Q: What is the target?

A: Bacterial cyclic pyranopterin monophosphate synthase, an enzyme of molybdenum cofactor biosynthesis.

Q: The target sequence is: MNDTDRKPTRMVDVGEKDITFRRAVASGSIRVGRTVRKAIDAGKIPKGNVLEVARVAGIMAAKQTAALLPLCHPLPIEAVSLHLETDDETVRVHAEVRTHARTGVEMEALVAVSVACLTVYDLCKSLPEGQSAVIETIRLKEKSGGAGGHFVFPGSSGKGDGPCDSRS

The starting minibinder is: SNNNIYISEKDLQELMKKAEEMRKEVEKLVKNGEKLSEKEIEEIEKMFAKFLKFLIKVLERALEEAEKQNS

In silico complex, binder last:
């Protein structure tokens, strides 16, 4: 192990914080193309129900993340809500995590949407048309609780949610 | 407009390689969860945890980069 594996010094100090209500919201999107999106909606993806598998994976991931960050979350996650929907060429993912903890749950929310998007990708690549799927965004939308209070991250209008406009 | 979390192309490709095995394990839970033994569930969770440790490192790096851009 080298310098990149060293534990950040400030993480050991979180043990003095009060346990307070914590909430985080994250979103993600994966462009699968219209043919694949229609197959998802019709339940015709060979490996099964894409949205249900992705939802279970994302919820499971959020809950396991708390166990993998032991200095931050000694108590179980209290609620994970994960919603997936489709439009045009895209699967959109929205995760909300709530608990009482000494630190925020933004990592848990980000993990939930990331795992859901990766699961959609992997299932959709079973079709030739799905092999071009692209995870476009993973974004922290809101966090609240603790010393920071309520915060909504800017740039959630939808115009800037896709790939960077300067993409070649 | 660029509050997106950036994951490097190298890390994203590694995540995509690992995702197939992770998805297969989740499918076992979705299709047969109440019929799986405790030992089978533990193995699913163990495989999932390995994937998550890598993903958490990737996301921690991406969050640090996003914080620098918002300073």
């Amino acid at each position: 192990m080298n310098d990149t594996d060293r534990k950040p010094t400030r993480m050991v100090d979180v043990g003095e914080k009060d346990i307070t209500f914590r909430r985080a919201v994250a979103s993600g999107s994966i462009r699968v193309g219209r043919t694949v999106r229609k197959a998802i909606d019709a339940g015709k993806i060979p490996k099964g129900n894409v949205l249900e598998v992705a939802r279970v994976a994302g919820i499971m991931a959020a809950k396991q993340t708390a166990a993998l960050l032991p200095l931050c979350h000694p108590l179980p996650i209290e609620a994970v809500s994960l919603h997936l929907e489709t439009d045009d060429e895209t699967v959109r993912v929205h995760a909300e995590v709530r608990t009482h903890a000494r630190t925020g749950v933004e990592m848990e929310a980000l993990v939930a949407v990331s795992v859901a998007c990766l699961t959609v990708y992997d299932l959709c690549k079973s079709l030739p048309e799905g092999q071009s799927a692209v995870i476009e965004t993973i974004r922290l939308k809101e966090k609240s609780g603790g010393a920071g209070g309520h915060f909504v991250f800017p740039g959630s209008s939808g115009k800037g949610d896709g790939p960077c406009d300067s993409r070649s | 407009s660029n509050n997106n979390i950036y994951i490097s192309e190298k890390d994203l490709q590694e995540l995509m390689k690992k995702a197939e095995e992770m998805r297969k394990e989740v499918e076992k839970l979705v299709k047969n969860g109440e019929k799986l033994s405790e030992k089978e569930i533990e193995e699913i969770e163990k495989m999932f945890a390995k994937f998550l440790k890598f993903l958490i490192k990737v996301l921690e790096r991406a969050l640090e980069e996003a914080e620098k851009q918002n300073s």

Where do they meet?

A: The binder's two helices lie on a largely hydrophobic surface formed by target helices around Val53 to Leu68 and Met107 to Leu123. Its N-terminal loop runs beside a target strand at Ile138. All structures and effects on binding here are computed, with no experiment behind them. Each step edits the template, the best binder so far.

Q: What comes of Ile5Arg, Glu27Asp and Lys53Thr?

A: The predicted effect is negative, so the template stays. In the loop, Ile5 packs against target Leu110, while in the helices Glu27 meets target Val53 and Lys53 meets Leu68. The variant has no reliable pose. A charge beside Leu110 or the shortened side chains could be responsible.

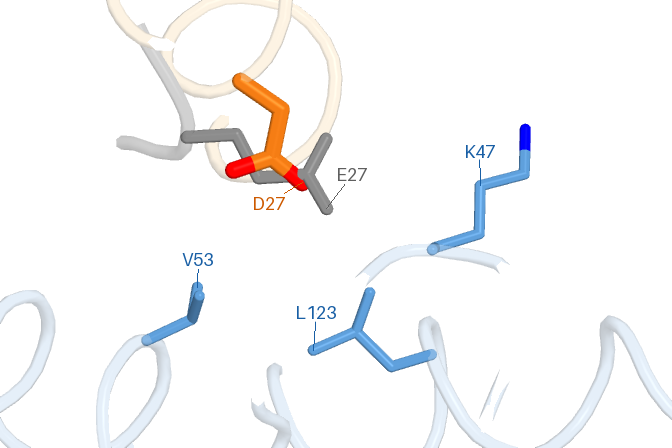
Glu27Asp near target Lys47, Val53 and Leu123, with the old side chain gray, the new orange and the target blue. Dashes in these pictures mark polar contacts in a single prediction; some don't hold up in repeat predictions, and the text doesn't count them.

Q: And Glu60Met, in the second helix?

A: The score is essentially unchanged, and the edit is not kept. Glu60 only grazes target Leu69 and Met107, and the variant's placement is too uncertain to show what methionine does.

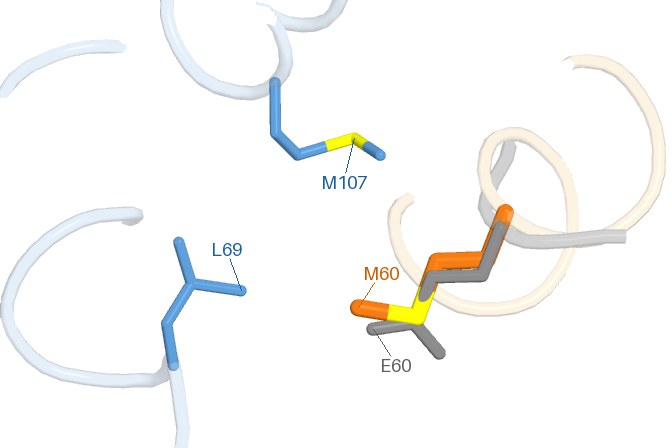
Glu60Met beside target Leu69 and Met107.

Q: What about Asn2Glu, Glu20His and Ala49Arg?

A: This design is more likely to bind, by the model, and becomes the template. In the first helix, Glu20 sits against the like charge of target Asp122, whereas His20 hydrogen-bonds to it. That is a plausible gain, though no edit is isolated. Glu2 now brushes target Arg139 and Leu140, and position 49 stays marginal. The pose shifts, bringing binder Ala19 onto target Leu118.

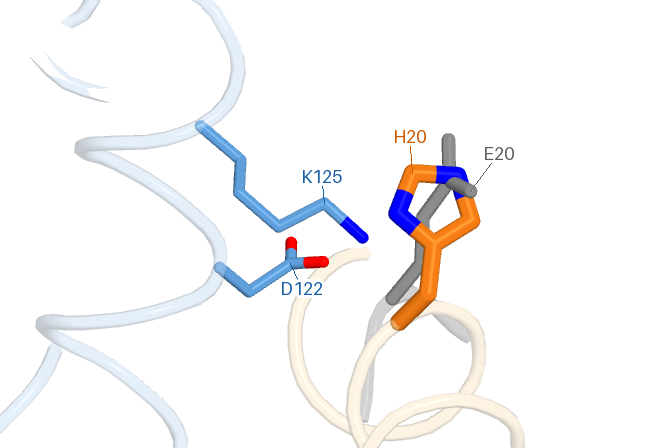
Glu20His with target Asp122 and Lys125.

Q: How do Leu15Tyr, His20Asn and Val26Trp fare?

A: They are far inferior by the score and are dropped. No dependable pose emerges. The edits replace the histidine bonded to target Asp122 and put large rings into the first helix near target Leu118 and Ala57, where room may be short.

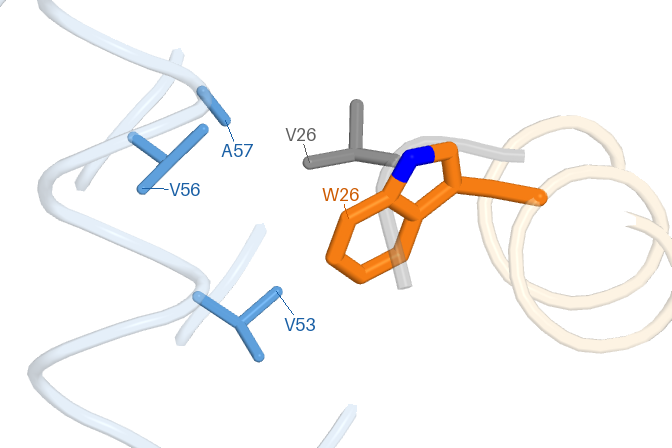
Val26Trp among target Val53, Val56 and Ala57.

Q: What of Asn4Glu, Ile5Leu and His20Asp?

A: The predicted effect is strongly negative, and none is kept. In the template, Asn4 skims target Ile138 and Arg139, and Ile5 pairs its backbone with Ile138. The variant cannot be placed with confidence. Asp20 would again set an acid against target Asp122, a reasonable but unproven culprit.

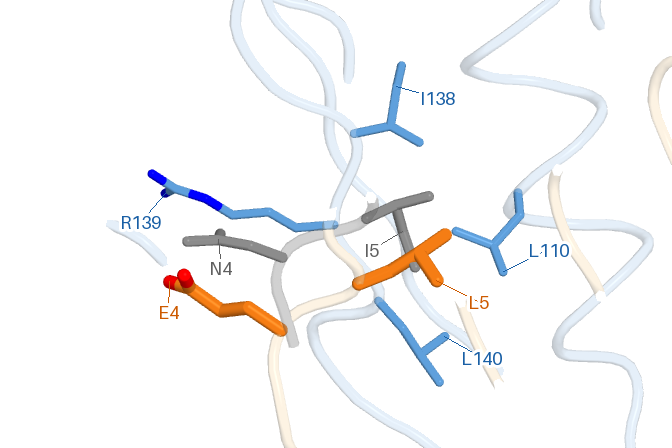
Ile5Leu and Asn4Glu near target Leu110, Ile138, Arg139 and Leu140.

Q: And Leu15Tyr alone?

A: By the model, it is much less likely to bind and is discarded. Leu15 only just reaches target Leu118, yet tyrosine leaves the pose unresolved, perhaps because its rigid ring and hydroxyl fit poorly there. This edit could by itself account for the earlier loss alongside His20Asn and Val26Trp.

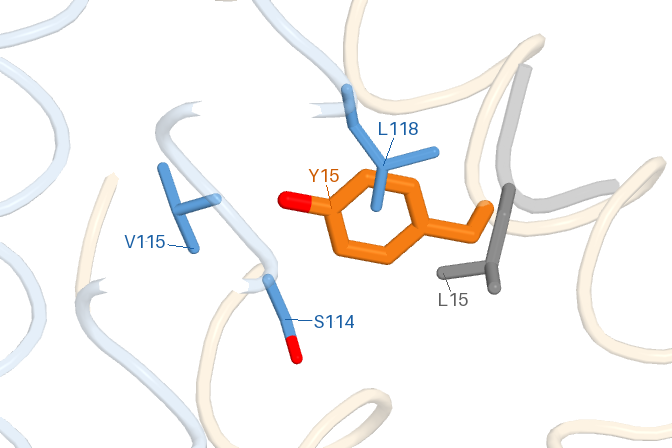
Leu15Tyr facing target Ser114, Val115 and Leu118.

Q: What does Leu29Val do in the first helix?

A: It is superior by the score and joins the template. Leu29 packs against target Met60, which valine touches only lightly. The pose shifts and binder Val26 picks up Met60, so the shorter side chain may let the helix settle better.

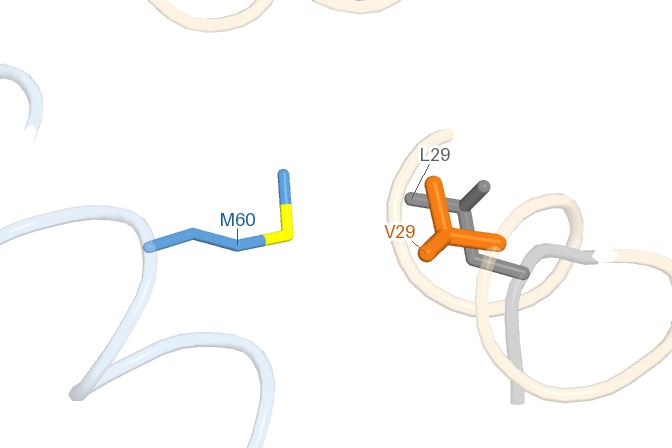
Leu29Val next to target Met60.

Q: How about Glu2Asp, Asn4Glu and Met22Tyr?

A: Their predicted effect is sharply negative, leaving the template as it is. Glu2 and Asn4 lie by target Arg139, and Met22 rests on target Val115. The variant's pose is uncertain, so its contacts cannot identify a cause. Tyrosine may fit less easily than flexible methionine, but Asn4Glu is also suspect, appearing in both this loss and an earlier one.

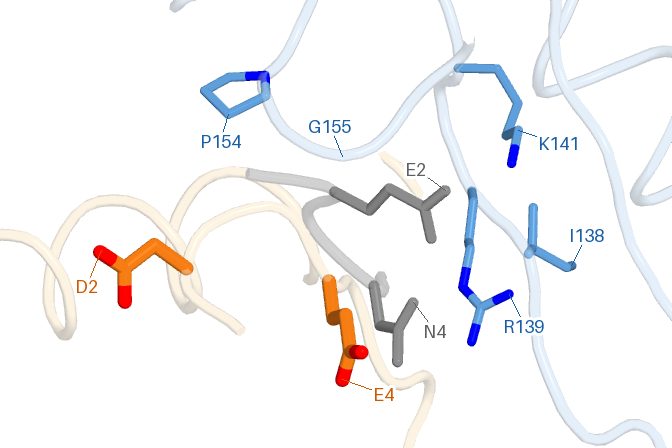
Asn4Glu and Glu2Asp near target Ile138, Arg139, Lys141, Pro154 and Gly155.

Q: What happens with Glu27Met?

A: The design is far inferior by the score and is set aside. Glu27 packs against target Val53, but methionine finds no stable partner. Binder Val26 also loses target Val56, though Ile56 in the binder gains target Met107. A hydrophobic replacement does not necessarily preserve packing.

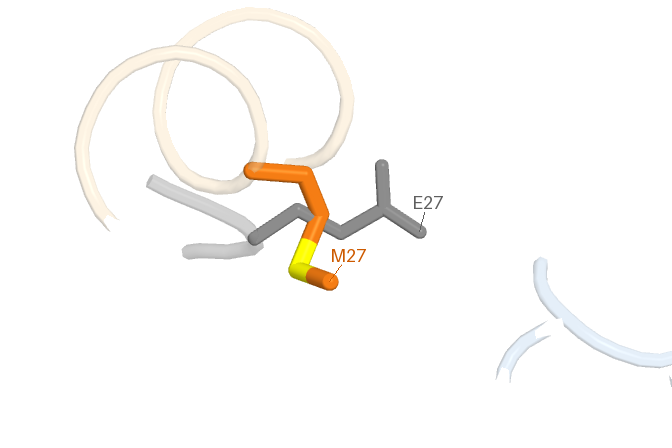
Glu27Met on the binder's first helix.

Q: And Glu60Phe?

A: The model makes it much less likely to bind, so Glu60 stays. Phenylalanine packs against target Met107, which glutamate merely grazes. The contacts do not explain the loss, and since methionine was neutral here, removing the charge seems an insufficient reason.

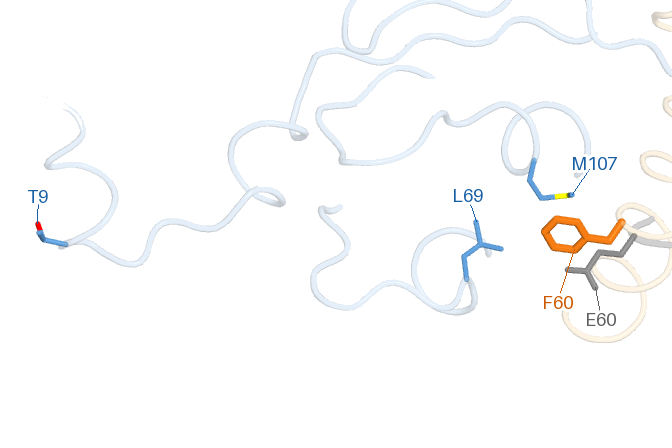
Glu60Phe with target Thr9, Leu69 and Met107.

Q: What about Phe48Tyr, in the second helix?

A: The predicted effect is heavily negative, and Phe48 is retained. Both rings pack against target Met60, Ala61 and Gln64. With tyrosine, however, the pose moves, separating binder Val26 from target Val56 and binder Val30 from Val53. The added hydroxyl probably lacks room in this hydrophobic patch.

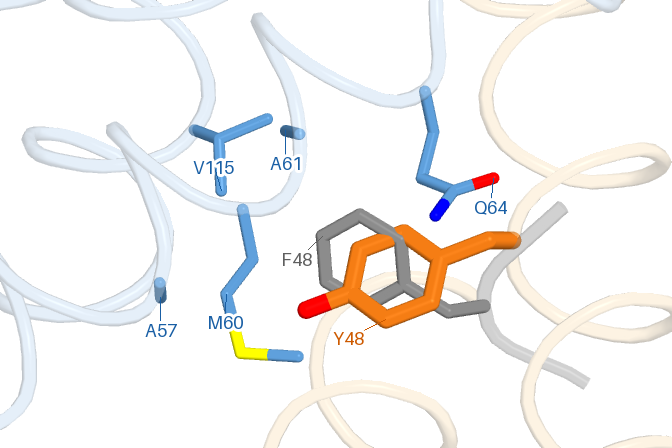
Phe48Tyr among target Ala57, Met60, Ala61, Gln64 and Val115.

Q: And Glu45Gln, on the same helix?

A: Its predicted effect is positive, and it is carried forward. Either residue only brushes target Gln64, while far away binder Asn3 gains packing against target Arg139. The edit removes a charge at the rim, but the local contacts offer no clear explanation.

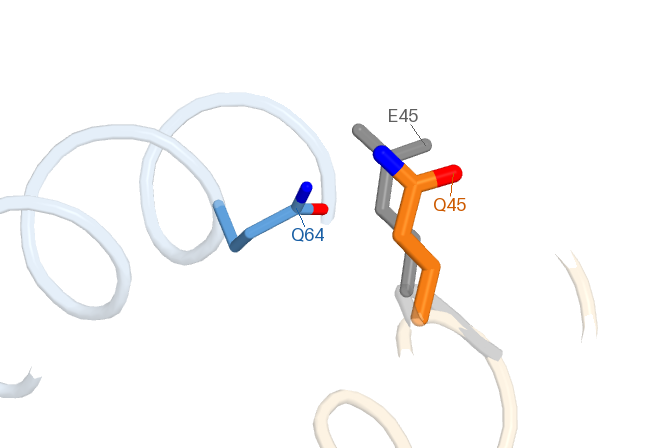
Glu45Gln beside target Gln64.

Q: What comes of Asn3Glu, Val26Ala and Leu55Tyr?

A: The result is far inferior by the score and is not adopted. Asn3 packs against target Arg139 and Phe153 and hydrogen-bonds to the backbones of Leu140 and Pro154. Val26 covers target Ala57, and Leu55 covers Val111 and Ser114. No trustworthy pose remains. Alanine may leave a gap and tyrosine may crowd the interface, but the effects cannot be separated.

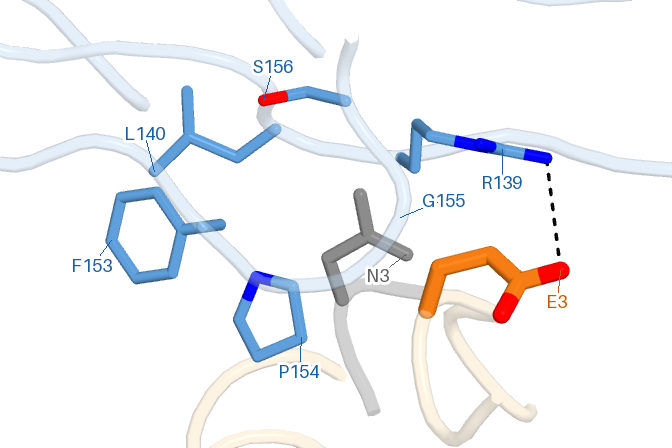
Asn3Glu near target Arg139, Leu140, Phe153 and Pro154.

Q: How do Met16Lys, Ala19Ile and Lys35Pro fare?

A: Together they are much less likely to bind, by the model, and are left out. Lys16 keeps methionine's contact with target Tyr121, and position 35, in the connecting loop, has no steady partner either way. Ile19 keeps target Leu118 and also reaches Asp122. Hydrophobic bulk against that acid might be costly, though the contacts leave the cause open.

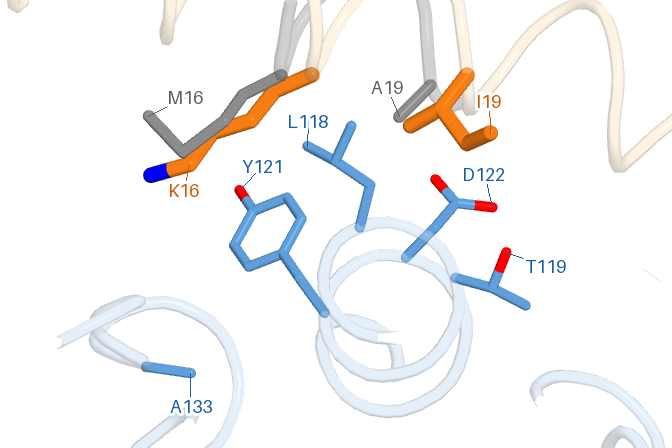
Ala19Ile and Met16Lys near target Leu118, Tyr121 and Asp122.

Q: What about Ile5Val, Ala19Leu and Phe51Tyr?

A: The predicted effect is large and negative, so the template stands. Val5 holds target Ile138 but no longer reaches Leu110. Leu19 still meets target Leu118, and position 51 remains peripheral. Binder Met16 gains contacts, while His20 loses its packing on target Asp122 and Met22 loses Val115. Both enlargements of Ala19 accompany losses, suggesting limited space, although neither is isolated.

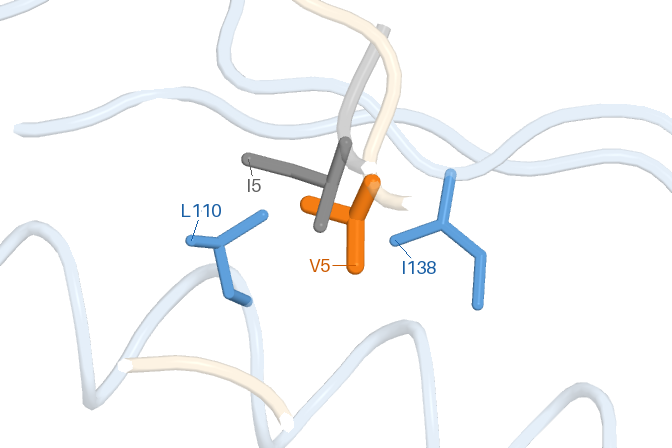
Ile5Val with target Leu110 and Ile138.

Q: And Asn3Tyr, Ile5Leu and Leu12Met?

A: This combination is superior by the score and becomes the template. Met12, in the first helix, reaches target Ile135, where leucine had no lasting contact. Tyr3 gives up asparagine's other contacts but keeps the backbone bond to target Leu140 and packs against it. Leu5 preserves isoleucine's contacts, and binder Glu2 gains target Lys141. Added hydrophobic coverage along the strands may explain the gain. Leu5 is evidently tolerated here, which points toward Asn4Glu or His20Asp in its earlier combination.

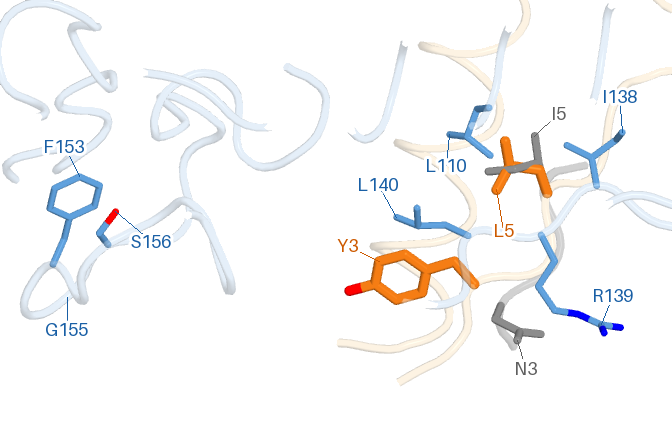
Asn3Tyr and Ile5Leu near target Leu110, Ile138, Arg139 and Leu140.

Q: What of Tyr3Lys, Phe48Ser and Glu60Asp?

A: They are less likely to bind, by the model, and are not kept. Lys3 retains the backbone bond to target Leu140 without the packing. Ser48 trades the ring's contacts for a hydrogen bond to target Gln64, and Asp60 still meets Met107. Binder Glu27 gains a salt bridge to target Lys47, but the first helix loses packing on Val115, Leu118 and Leu123. The new polar bonds seem not to repay the lost hydrophobic contact.

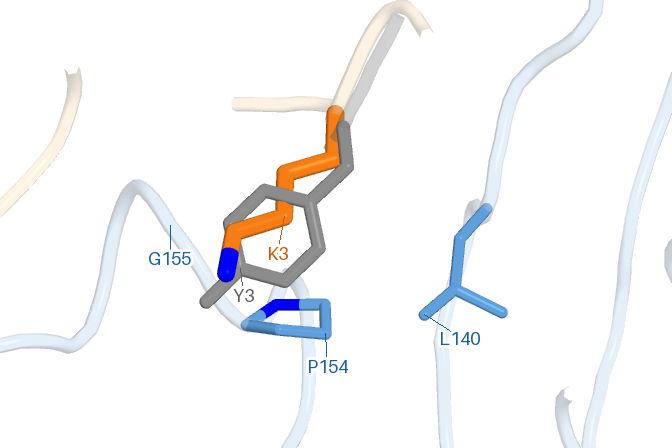
Tyr3Lys beside target Leu140, Pro154 and Gly155.

Q: Which design is best overall?

A: The one carrying Asn2Glu, Asn3Tyr, Ile5Leu, Leu12Met, Glu20His, Leu29Val, Glu45Gln and Ala49Arg. It is far superior to the start by the score, with a confidently predicted interface.

Its sequence is: SEYNLYISEKDMQELMKKAHEMRKEVEKVVKNGEKLSEKEIEEIQKMFRKFLKFLIKVLERALEEAEKQNS

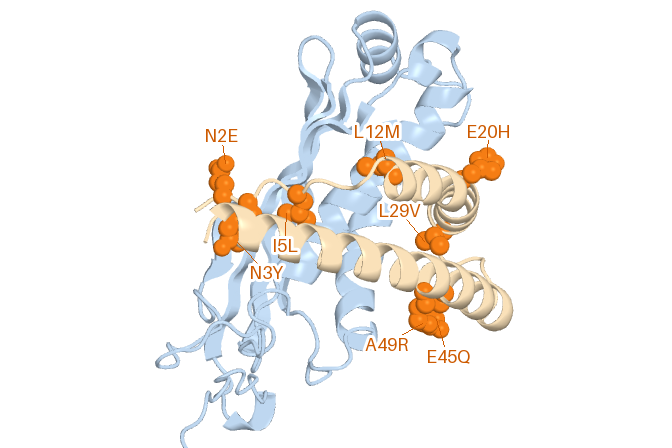
The final complex, with the target pale blue, the binder pale orange and side chains that differ from the start as orange spheres.

Q: What does this target want from a binder?

A: The predictions favor a closely fitted hydrophobic face. On the binder, Phe48, Leu52, Leu55, Ile56 and Leu59 carry the second helix's contacts. Leu15, Met22, Val26 and Val30 serve the first, with small residues at 19 and 29.

They also favor backbone pairing with target Ile138 and Leu140, supported by binder Leu5, Tyr3 and Met12, although those edits arrive together. Among polar contacts, binder His20 and Arg23 suit target Asp122, Glu2 and Asn4 engage target Arg139, and neutral glutamine is preferred to glutamate at 45.

The clearest things to avoid are tyrosine at 15 or 48, methionine at 27 and phenylalanine at 60. Combined edits also argue, less firmly, against an acid at 4 or 20 and extra bulk at 19.